# Side-chain preferences of a minibinder against a Chryseolinea START domain protein

The target is a START domain-containing protein from Chryseolinea, and the sequence used may represent a single domain of it. Its site combines a largely hydrophobic helical stretch, neighbouring loops and several strands.

Target sequence: MVFTIAPERIGRALTIGFLLVSISLAGQSWELKNEEAGIKVYTRTVQKSHIKAIKVECTIEATLSQLTAVLLDIPASDEWVYATKFCRVQKTISSSELIYHSEIDVPWPANNRDFIVRMKLKQDSITKKLTVDGENLPHYLNEQEDVVRIMHTESNWTVTPRNKYLDIVFTLHVHPGGSIPAWLVNLFATRGPLETFRNLRSQVNKPEYKEASFSFLVD

The binder has 88 residues, forming three helices and a short C-terminal tail.

Starting binder: DRERRRRYERLLRAMERGLRILEEALREERRRRRRGGDDFREPRREYREFLRIYERFRNSGDDDEIYNEALAFMRRIIDEAADFFFLI

The predicted pose of the binder on its target:
């Protein structure tokens, strides 16, 4: 009596094994920290790296032009962006690129923060995805007394249109000078991003954004 | 005198809010974790330090050295978080 193992069973097992290993090596894990009303907030810490990342995923019912109008309406950012004291345009470079200065309210007894960002929007002509890049320019303006200038961050939006919806992926990379306690990351990942993206859903529906259009953008 | 009482009450309220937030975060982290031996020693150590400073401050009344210690602690923990959680 001879036990015969089918060649295709051995081949399938080895193939599955290689695929699982390949997937594991390529897949860096985002850890879901909180979710409310379909807004998902993730974090990722790279071992032995000073880079920490936050990702927000959500879907909103709006056009790319409506969202773009909200993002470019810099002075109105204090209406929807968590803890914003003010947000001001410093320079308009083009219809899709500007530099803004923002100040964030921080609870007493710490000082407020401010930052300067070069914001650039692009749409891919084939996929129609909108990308928004935020480059920190910490030396663009003089520092203010009693306000801490944020020195090292960068952000990105990737927005995929899908019929009447937008699938949004937002990432923020933080380059801290030292360790940030995990409980503080969990806390702020819960409140700020969730509130901001919840408010974004309402903001895009305001009448002033309904008829927006941009020459660099196709809905 | 009146201003000293106000500064004490302000910091007391700030610390009590911070403790409530931290306690909620610790409960939430426990709920999210399965069995598996996750190490919670750093968050628990920081919570114990926070609680120790709070209790000392709460029991001190208007002692300047204890007030300044508690104020510096609160500034430090908020400063550690503040650069991390803003949206652009």
């Amino acid at each position: 009596m001879v036990f015969t193992i089918a060649p295709e069973r051995i081949g399938r097992a080895l193939t599955i094994g290689f695929l699982l290993v390949s997937i594991s090596l390529a897949g860096q894990s985002w850890e879901l920290k909180n979710e409310e009303a379909g807004i998902k907030v993730y974090t990722r810490t790279v071992q032995k790296s000073h880079i920490k990342a936050i990702k927000v995923e959500c879907t909103i019912e709006a056009t790319l032009s409506q969202l773009t109008a909200v993002l470019l309406d810099i002075p109105a950012s204090d209406e929807w962006v968590y803890a914003t004291k003010f947000c001001r345009v410093q320079k308009t470079i083009s219809s899709s690129e500007l530099i803004y200065h923002s100040e964030i309210d921080v609870p007493w007894p710490a000082n407020n923060r401010d930052f300067i960002v070069r914001m650039k929007l692009k749409q891919d002509s084939i996929t129609k995805k909108l990308t928004v890049d935020g480059e920190n320019l910490p030396h663009y303006l003089n520092e203010q007394e009693d306000v801490v200038r944020i020195m090292h961050t960068e952000s990105n939006w990737t927005v995929t249109p899908r019929n009447k919806y937008l699938d949004i992926v937002f990432t923020l990379h933080v380059h801290p000078g030292g360790s940030i306690p995990a409980w503080l990351v969990n806390l702020f990942a819960t409140r700020g991003p969730l509130e901001t993206f919840r408010n974004l859903r309402s903001q895009v529906n305001k009448p002033e954004y309904k008829e927006a259009s941009f020459s660099f953008l196709v809905d | 005198d009146r201003e000293r009482r106000r500064r004490y009450e302000r910091l007391l309220r700030a610390m009590e809010r911070g403790l409530r937030i931290l306690e909620e975060a610790l409960r939430e982290e426990r709920r999210r974790r399965r069995r598996g031996g996750d190490d919670f020693r750093e968050p628990r150590r920081e919570y114990r330090e926070f609680l120790r400073i709070y209790e000392r401050f709460r029991n001190s009344g208007d002692d300047d050295e204890i007030y300044n210690e508690a104020l510096a602690f609160m500034r430090r923990i908020i400063d550690e978080a503040a650069d991390f959680f803003f949206l652009i």

All structures and binding effects described here are computed, and none is measured. Each mutant is built from the best design so far, called the reference, and compared with it.

At the start, binder helix 1 lies against target Trp108, Trp183 and Leu187, and helix 2 meets target Pro181 and Trp183. Helix 3 runs along the target loop from Val106 to Arg113, while the hydrophobic tail reaches toward the target's strands.

## Helices 1 and 3 and the tail

The mutant with L11I and R32Y ranks far worse than the starting design. In the reference, binder Leu11 packs against target Trp108, and binder Arg32 hydrogen-bonds to the backbone of target Lys33. The mutant cannot be placed confidently, so its contacts are unknown. Branching near the backbone at position 11 or removal of the arginine could be responsible.

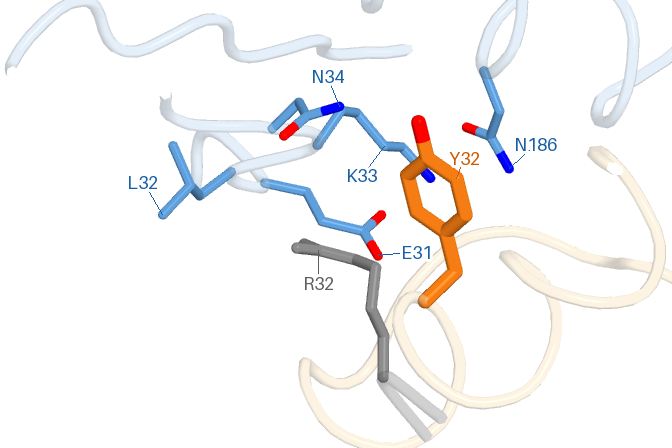
R32Y, laid onto the earlier pose near target Lys33, Asn34 and Asn186, with the old side chain gray, the new one orange and target residues blue. The close-ups each come from a single predicted structure, whose polar contacts are dashed; the text follows the consensus of the predictions, so the two can differ.

E42Y with L87A leaves the ranking essentially unchanged. Binder Glu42 only grazes target Pro181, and the tyrosine finds no lasting partner. Binder Leu87 lies against target Phe170, Thr196 and Phe197, whereas alanine meets Phe115. Binder Arg32 also stops packing on target Lys33. The tail appears able to accommodate a smaller residue here.

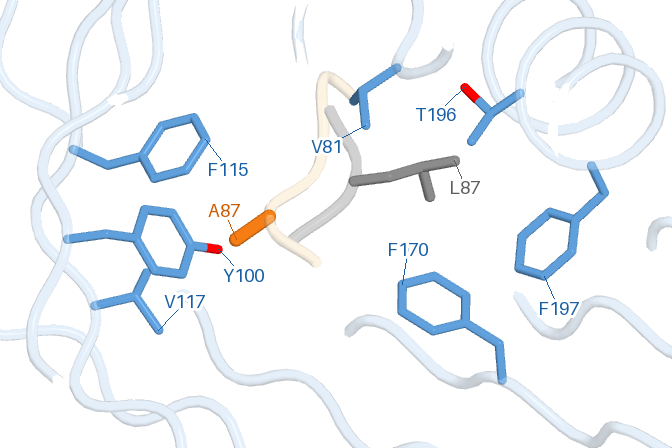
L87A among target Phe115, Phe170, Thr196 and Phe197.

Combining E29Q and I88T also has little predicted effect. Glutamine gives up the hydrogen bond from binder Glu29 to target Asn186. Threonine loses the packing of binder Ile88 on target Tyr100 and only brushes Thr196. Neither original contact seems essential in this pose.

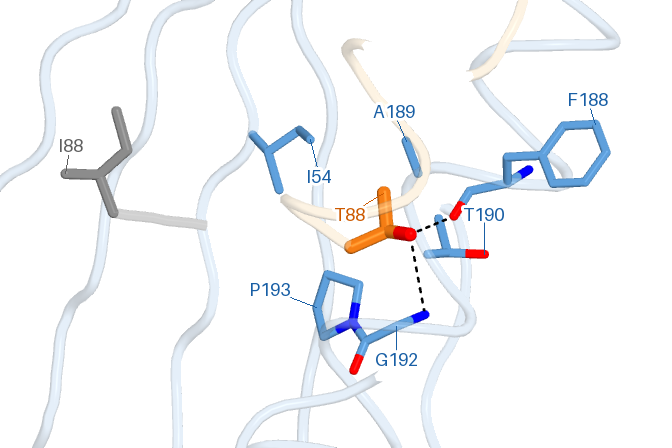
I88T, with the old binder laid onto the new pose, near target Phe188, Gly192 and Pro193.

With R75I and D79Y, the binder is predicted to bind more weakly. Binder Arg75 donates a hydrogen bond to the backbone of target Pro109, and binder Asp79 holds target Arg113 through a salt bridge and a backbone hydrogen bond. The replacements merely pack against those residues, and the pose shifts. This suggests that the loop needs polar partners to fix the position of helix 3.

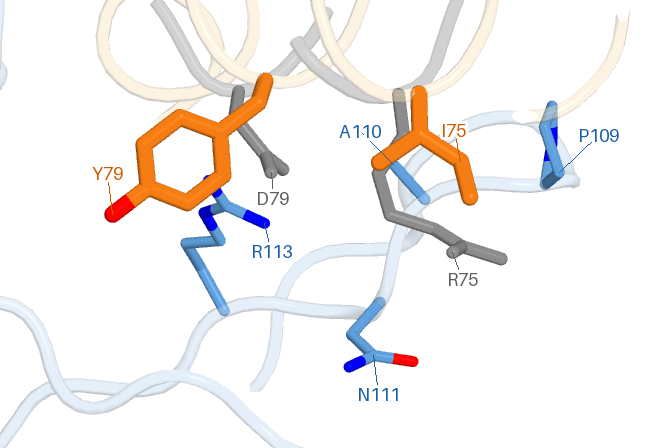
D79Y and R75I beside target Pro109, Ala110, Asn111 and Arg113.

The predicted effect of R10I with Y67L is strongly negative. Binder Arg10 rests on target Trp108, which binder Tyr67 touches only lightly, and the mutant has no reliable pose. Both mutations change the surroundings of one indole ring, so a poorer fit there is plausible, although their contributions cannot be separated.

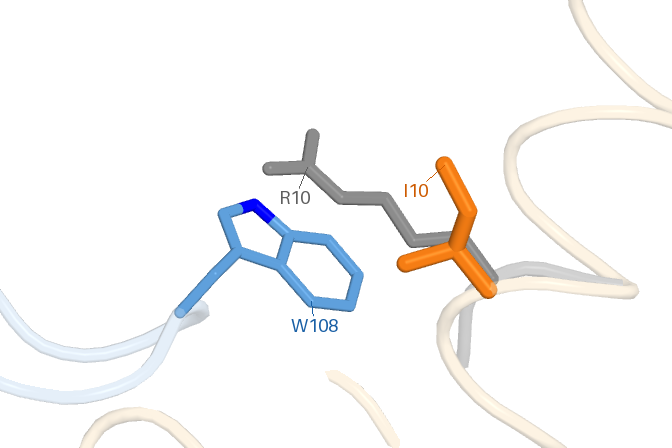
R10I, laid onto the earlier pose, next to target Trp108.

A82W plus F85Q ranks level with the reference. Binder Ala82 contacts target Val106 and Arg113, whereas tryptophan spreads over target Tyr82, Ala83 and Ile104 through Pro107. Glutamine exchanges the packing of binder Phe85 on target Phe188 for hydrogen bonds to the backbone of Phe188 and Gly192, and it also meets target Tyr82. Gains and losses may cancel. None of the mutations tried so far is retained.

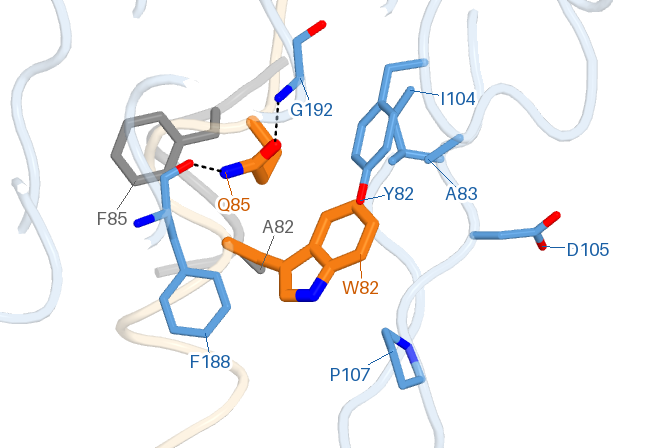
F85Q and A82W among target Tyr82, Ile104, Pro107, Phe188 and Gly192.

## The target helix around Trp183

The E23D and A25Y mutant is superior by the score and becomes the reference. Binder position 23 has no steady target contact with either acid. Binder Ala25 has none either, but tyrosine reaches target Trp183, Asn186 and Leu187, while binder Arg32 loses its packing on target Lys33. An aromatic ring suits this mostly nonpolar helix face and is the likelier source of the gain, though it is not tested alone.

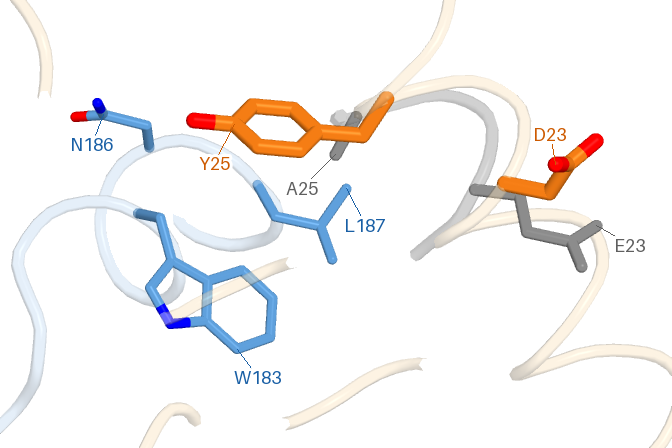
A25Y and E23D, shown with target Trp183, Asn186 and Leu187.

P43A together with F84V is predicted to bind more tightly, and both mutations are carried forward. Binder position 43 contacts target Trp183 before and after, and alanine may stabilize helix 2 better than proline. Binder Phe84 spans target Lys52, Ile54, Val174, Ile180 and Val185, of which valine keeps only Val174 and Ile180. Binder Glu80 gains contact with target Pro181, and the tail's contacts change. A smaller residue may let the end of helix 3 settle more comfortably.

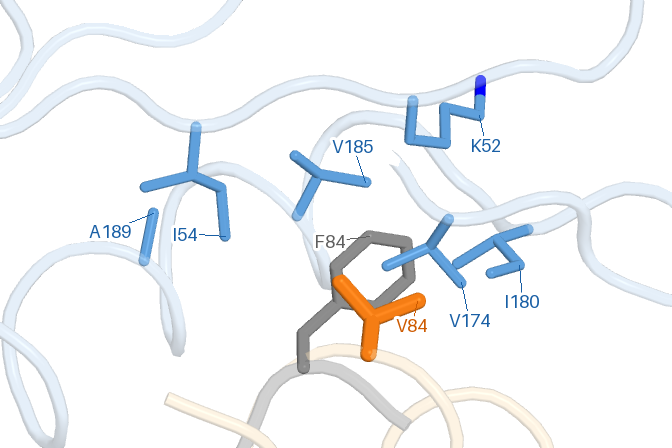
F84V among target Lys52, Ile54, Val174, Ile180 and Val185.

Adding D39E and L71Y makes no clear difference to the ranking, and neither is kept. Glutamate preserves the contacts of binder Asp39 with target Ala182 and Asn186. It adds a salt bridge to target Lys33 but also approaches the like-charged target Glu31. Tyrosine covers target Trp108 and Pro109 as binder Leu71 does. Several contacts appear elsewhere, perhaps offset by binder Tyr25 leaving target Trp183.

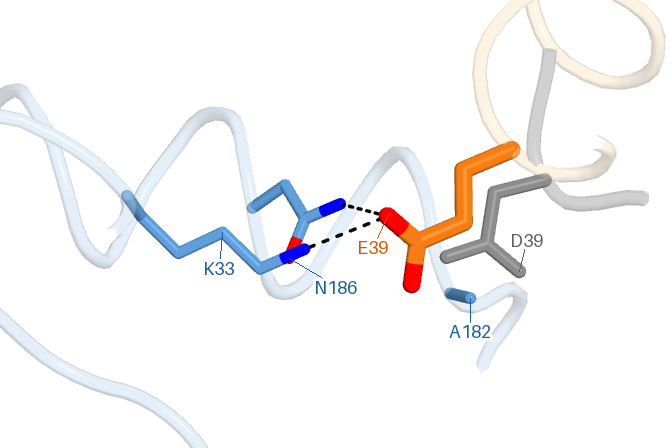
D39E near target Lys33, Ala182 and Asn186.

## The end of helix 3 and the tail pocket

E42Q with I88N is inferior by the score. In this reference, binder Glu42 packs against target Pro181 and Trp183, and binder Ile88 lies among target Phe170, Pro193 and Phe197. Glutamine makes only glancing contacts, and asparagine touches just target Val81. An amide probably suits this hydrophobic pocket poorly. The earlier tolerance of threonine comes from a different tail arrangement, and the loss at position 42 may also contribute.

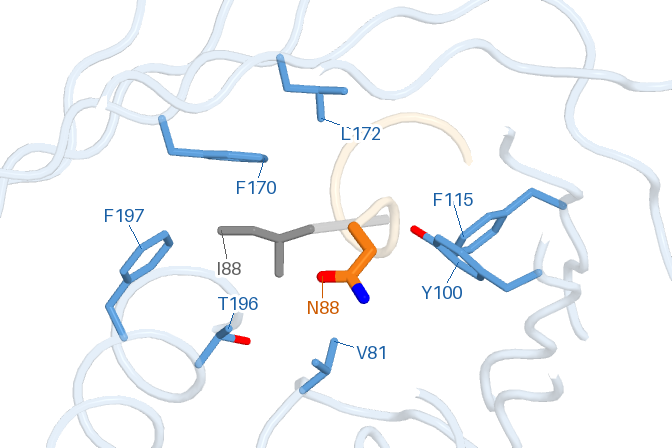
I88N among target Val81, Tyr100, Phe170 and Phe197.

The D83A and F86Y mutant also ranks worse. Alanine removes the salt bridge from binder Asp83 to target Arg113 and makes little contact in return. Binder Phe86 sits against target Tyr82, Ala83 and Ile104, whereas tyrosine lies against Ile104, Ile150 and Val174. Despite new contacts elsewhere, leaving position 83 without a polar partner or placing a hydroxyl among aliphatic groups may be costly.

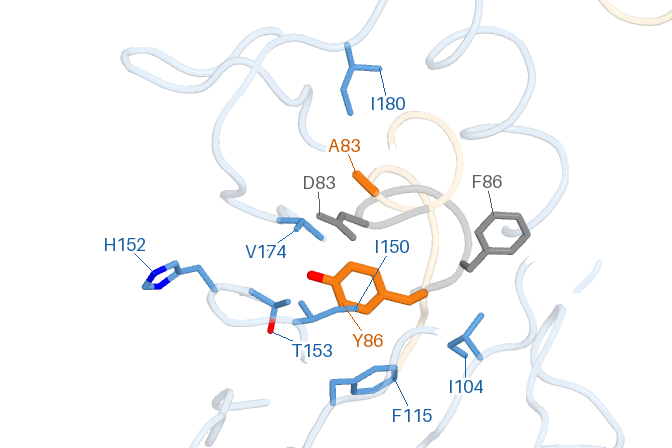
F86Y and D83A near target Ile104, Ile150, Val174 and Ile180.

For D83E with L87Y the predicted effect is positive, and this mutant becomes the reference. Glutamate also gives up the salt bridge to target Arg113, but it packs against target Pro176 and Ile180 and hydrogen-bonds to the backbone of Gly177. That salt bridge is therefore dispensable in this combination. Binder Leu87 scarcely reaches target Leu172, whereas tyrosine fits among target Ile104, Phe115, Ile150 and Val174, and binder Phe86 leaves Ile104. Fuller occupation of the pocket and the new hydrogen bond may both help.

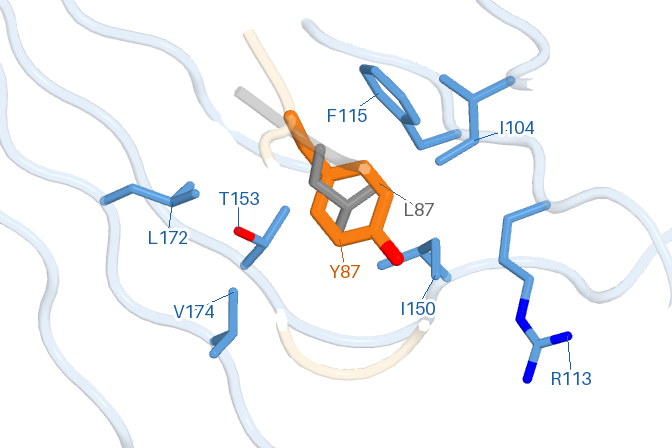
L87Y among target Ile104, Phe115, Ile150 and Val174.

A81P with A82G is far inferior by the score. Binder Ala81 normally rests on target Phe188, and binder Ala82 on target Val106 and Arg113. The mutant yields no trustworthy pose. Proline lacks a backbone amide hydrogen and glycine is highly flexible, so together they probably disrupt the helical turn that leads into the tail.

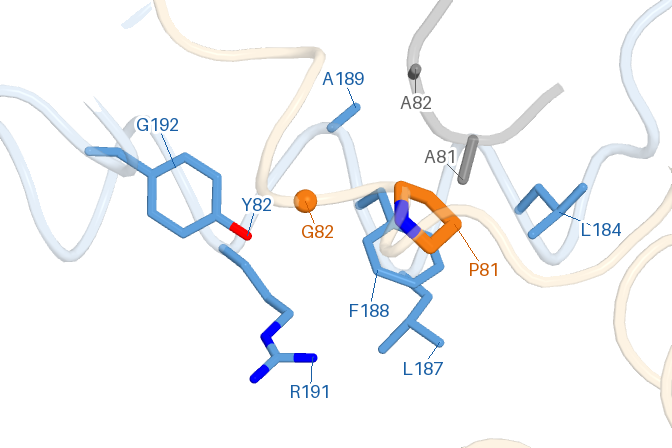
A82G and A81P, laid onto the earlier pose, near target Leu184, Leu187 and Phe188.

## Helix 2 and the surrounding contacts

F40Y and R48N together leave predicted binding about where it is, and they are not kept. Neither binder position has a steady target contact before or after mutation, consistent with a tolerant region outside the interface.

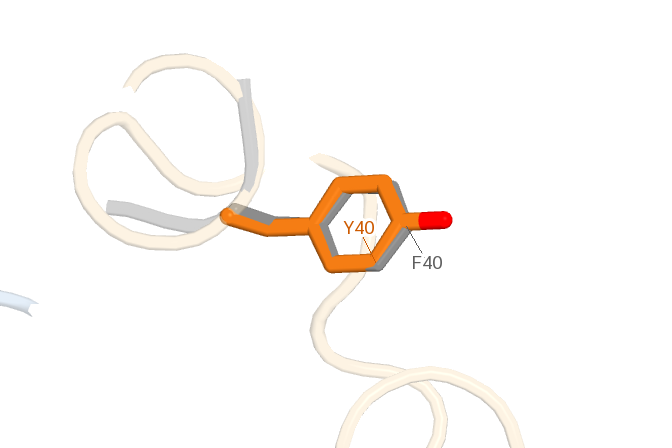
F40Y, with no target residue close enough to be drawn.

The L11W and E42W mutant ranks far worse. Binder Leu11 packs against target Trp108, and binder Glu42 against target Pro181 and Trp183, but no dependable pose emerges for the two tryptophans. Both replacements of Leu11 occur in mutants with large losses, which suggests a need for leucine's particular shape. Each comes with a second mutation, however, and crowding at position 42 is also possible here.

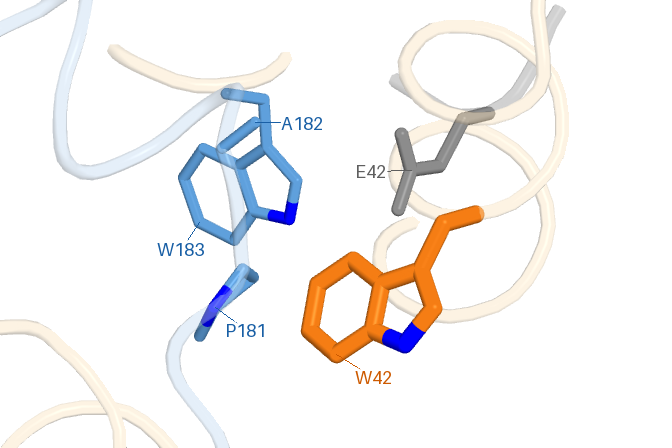
E42W beside target Pro181, Ala182 and Trp183.

With D64E and I88F the ranking is much the same, so the reference stands. Binder position 64 remains free of steady target contacts. Binder Ile88 now packs against target Trp80, Val81, Trp157 and Phe170, with a backbone hydrogen bond to Tyr100. Phenylalanine keeps all of these except Trp157, suggesting that either hydrophobic shape fits.

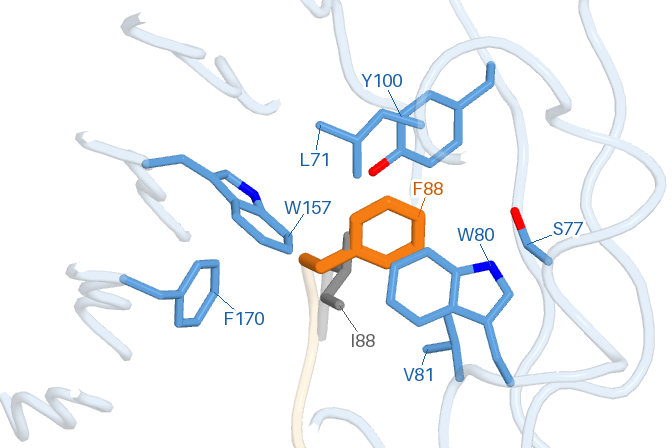
I88F among target Trp80, Val81, Tyr100, Trp157 and Phe170.

Weaker binding is predicted for I21V with A82G. Valine maintains the contact of binder Ile21 with target Leu187. Glycine loses the packing of binder Ala82 on target Val106 and hardly reaches Arg113, and new hydrogen bonds elsewhere do not compensate. Both glycine mutants rank worse while the tryptophan mutant holds level, so position 82 may need a side chain that supports the helix and reaches the target.

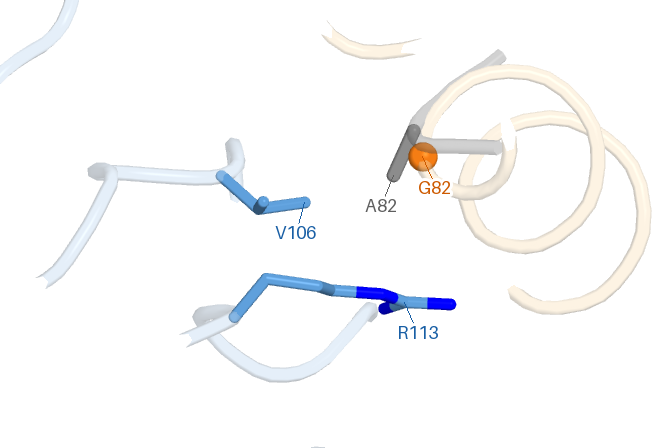
A82G next to target Val106 and Arg113.

L22D with E80F has a strongly negative predicted effect. Aspartate still contacts target Trp183, but places a charge where binder Leu22 offers a nonpolar surface. Binder Glu80 lies against target Ile180 and Leu184, whereas phenylalanine meets Ile51, Ile180 and Val185. The pose shifts, binder Glu83 loses its packing on target Pro176 and Ile180, and binder Arg34 approaches the like-charged target Lys33. Either the new charge or the bulky ring could drive the displacement.

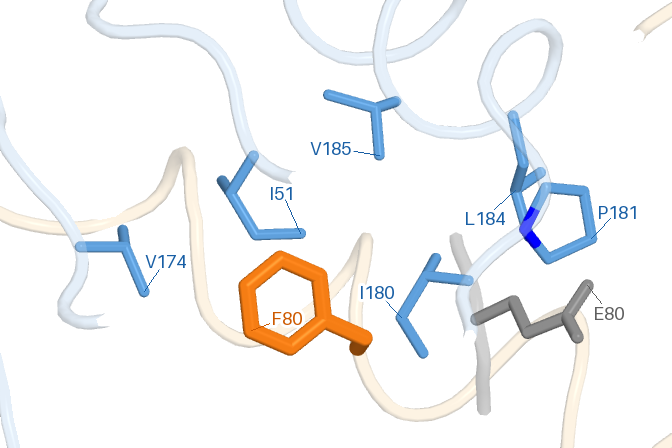
E80F among target Ile51, Ile180, Leu184 and Val185.

## What the target wants from a binder

The best design carries E23D, A25Y, P43A, D83E, F84V and L87Y. It ranks far better than the start, and its interface is predicted with confidence.

Final binder: DRERRRRYERLLRAMERGLRILDEYLREERRRRRRGGDDFREARREYREFLRIYERFRNSGDDDEIYNEALAFMRRIIDEAAEVFFYI

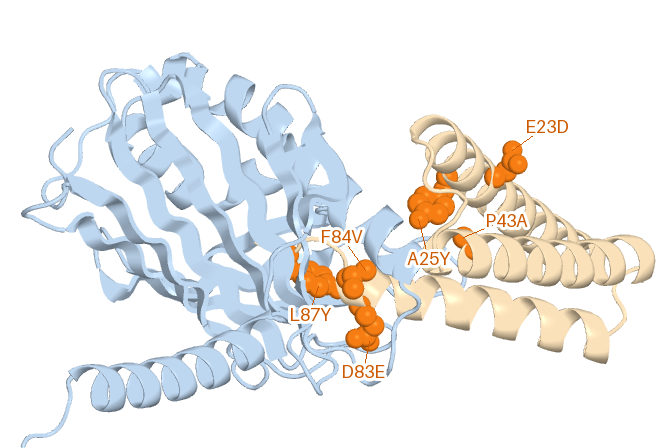
The final complex, with the target pale blue, the binder pale orange and side chains that differ from the start as orange spheres.

Because the mutations come in pairs, preferences at single positions remain inferences. The predictions favor covering the target's two tryptophans at positions 108 and 183. Binder Arg10, Leu11, Ala14 and Leu71 surround the first. Binder Leu22, an aromatic residue at 25 and alanine at 43 meet the second, with Ile21 on nearby target Leu187.

Along binder helix 3, the predictions favor polar anchors: Arg75 for the backbone of target Pro109, Asp79 for target Arg113, and Glu83 for the backbone of target Gly177. Alanines at 81 and 82 and a compact valine at 84 lead into the tail. There, binder Phe86 lies against target Phe170 and Phe197, Tyr87 fills the space by target Ile104 and Phe115, and position 88 accepts isoleucine or phenylalanine.

The predictions argue against proline or glycine near the end of helix 3, replacing Leu11, and exchanging the Arg75 and Asp79 anchors for uncharged packing groups. An acid at 22, a bulky ring at 80 and an amide at the end of the tail are also best avoided.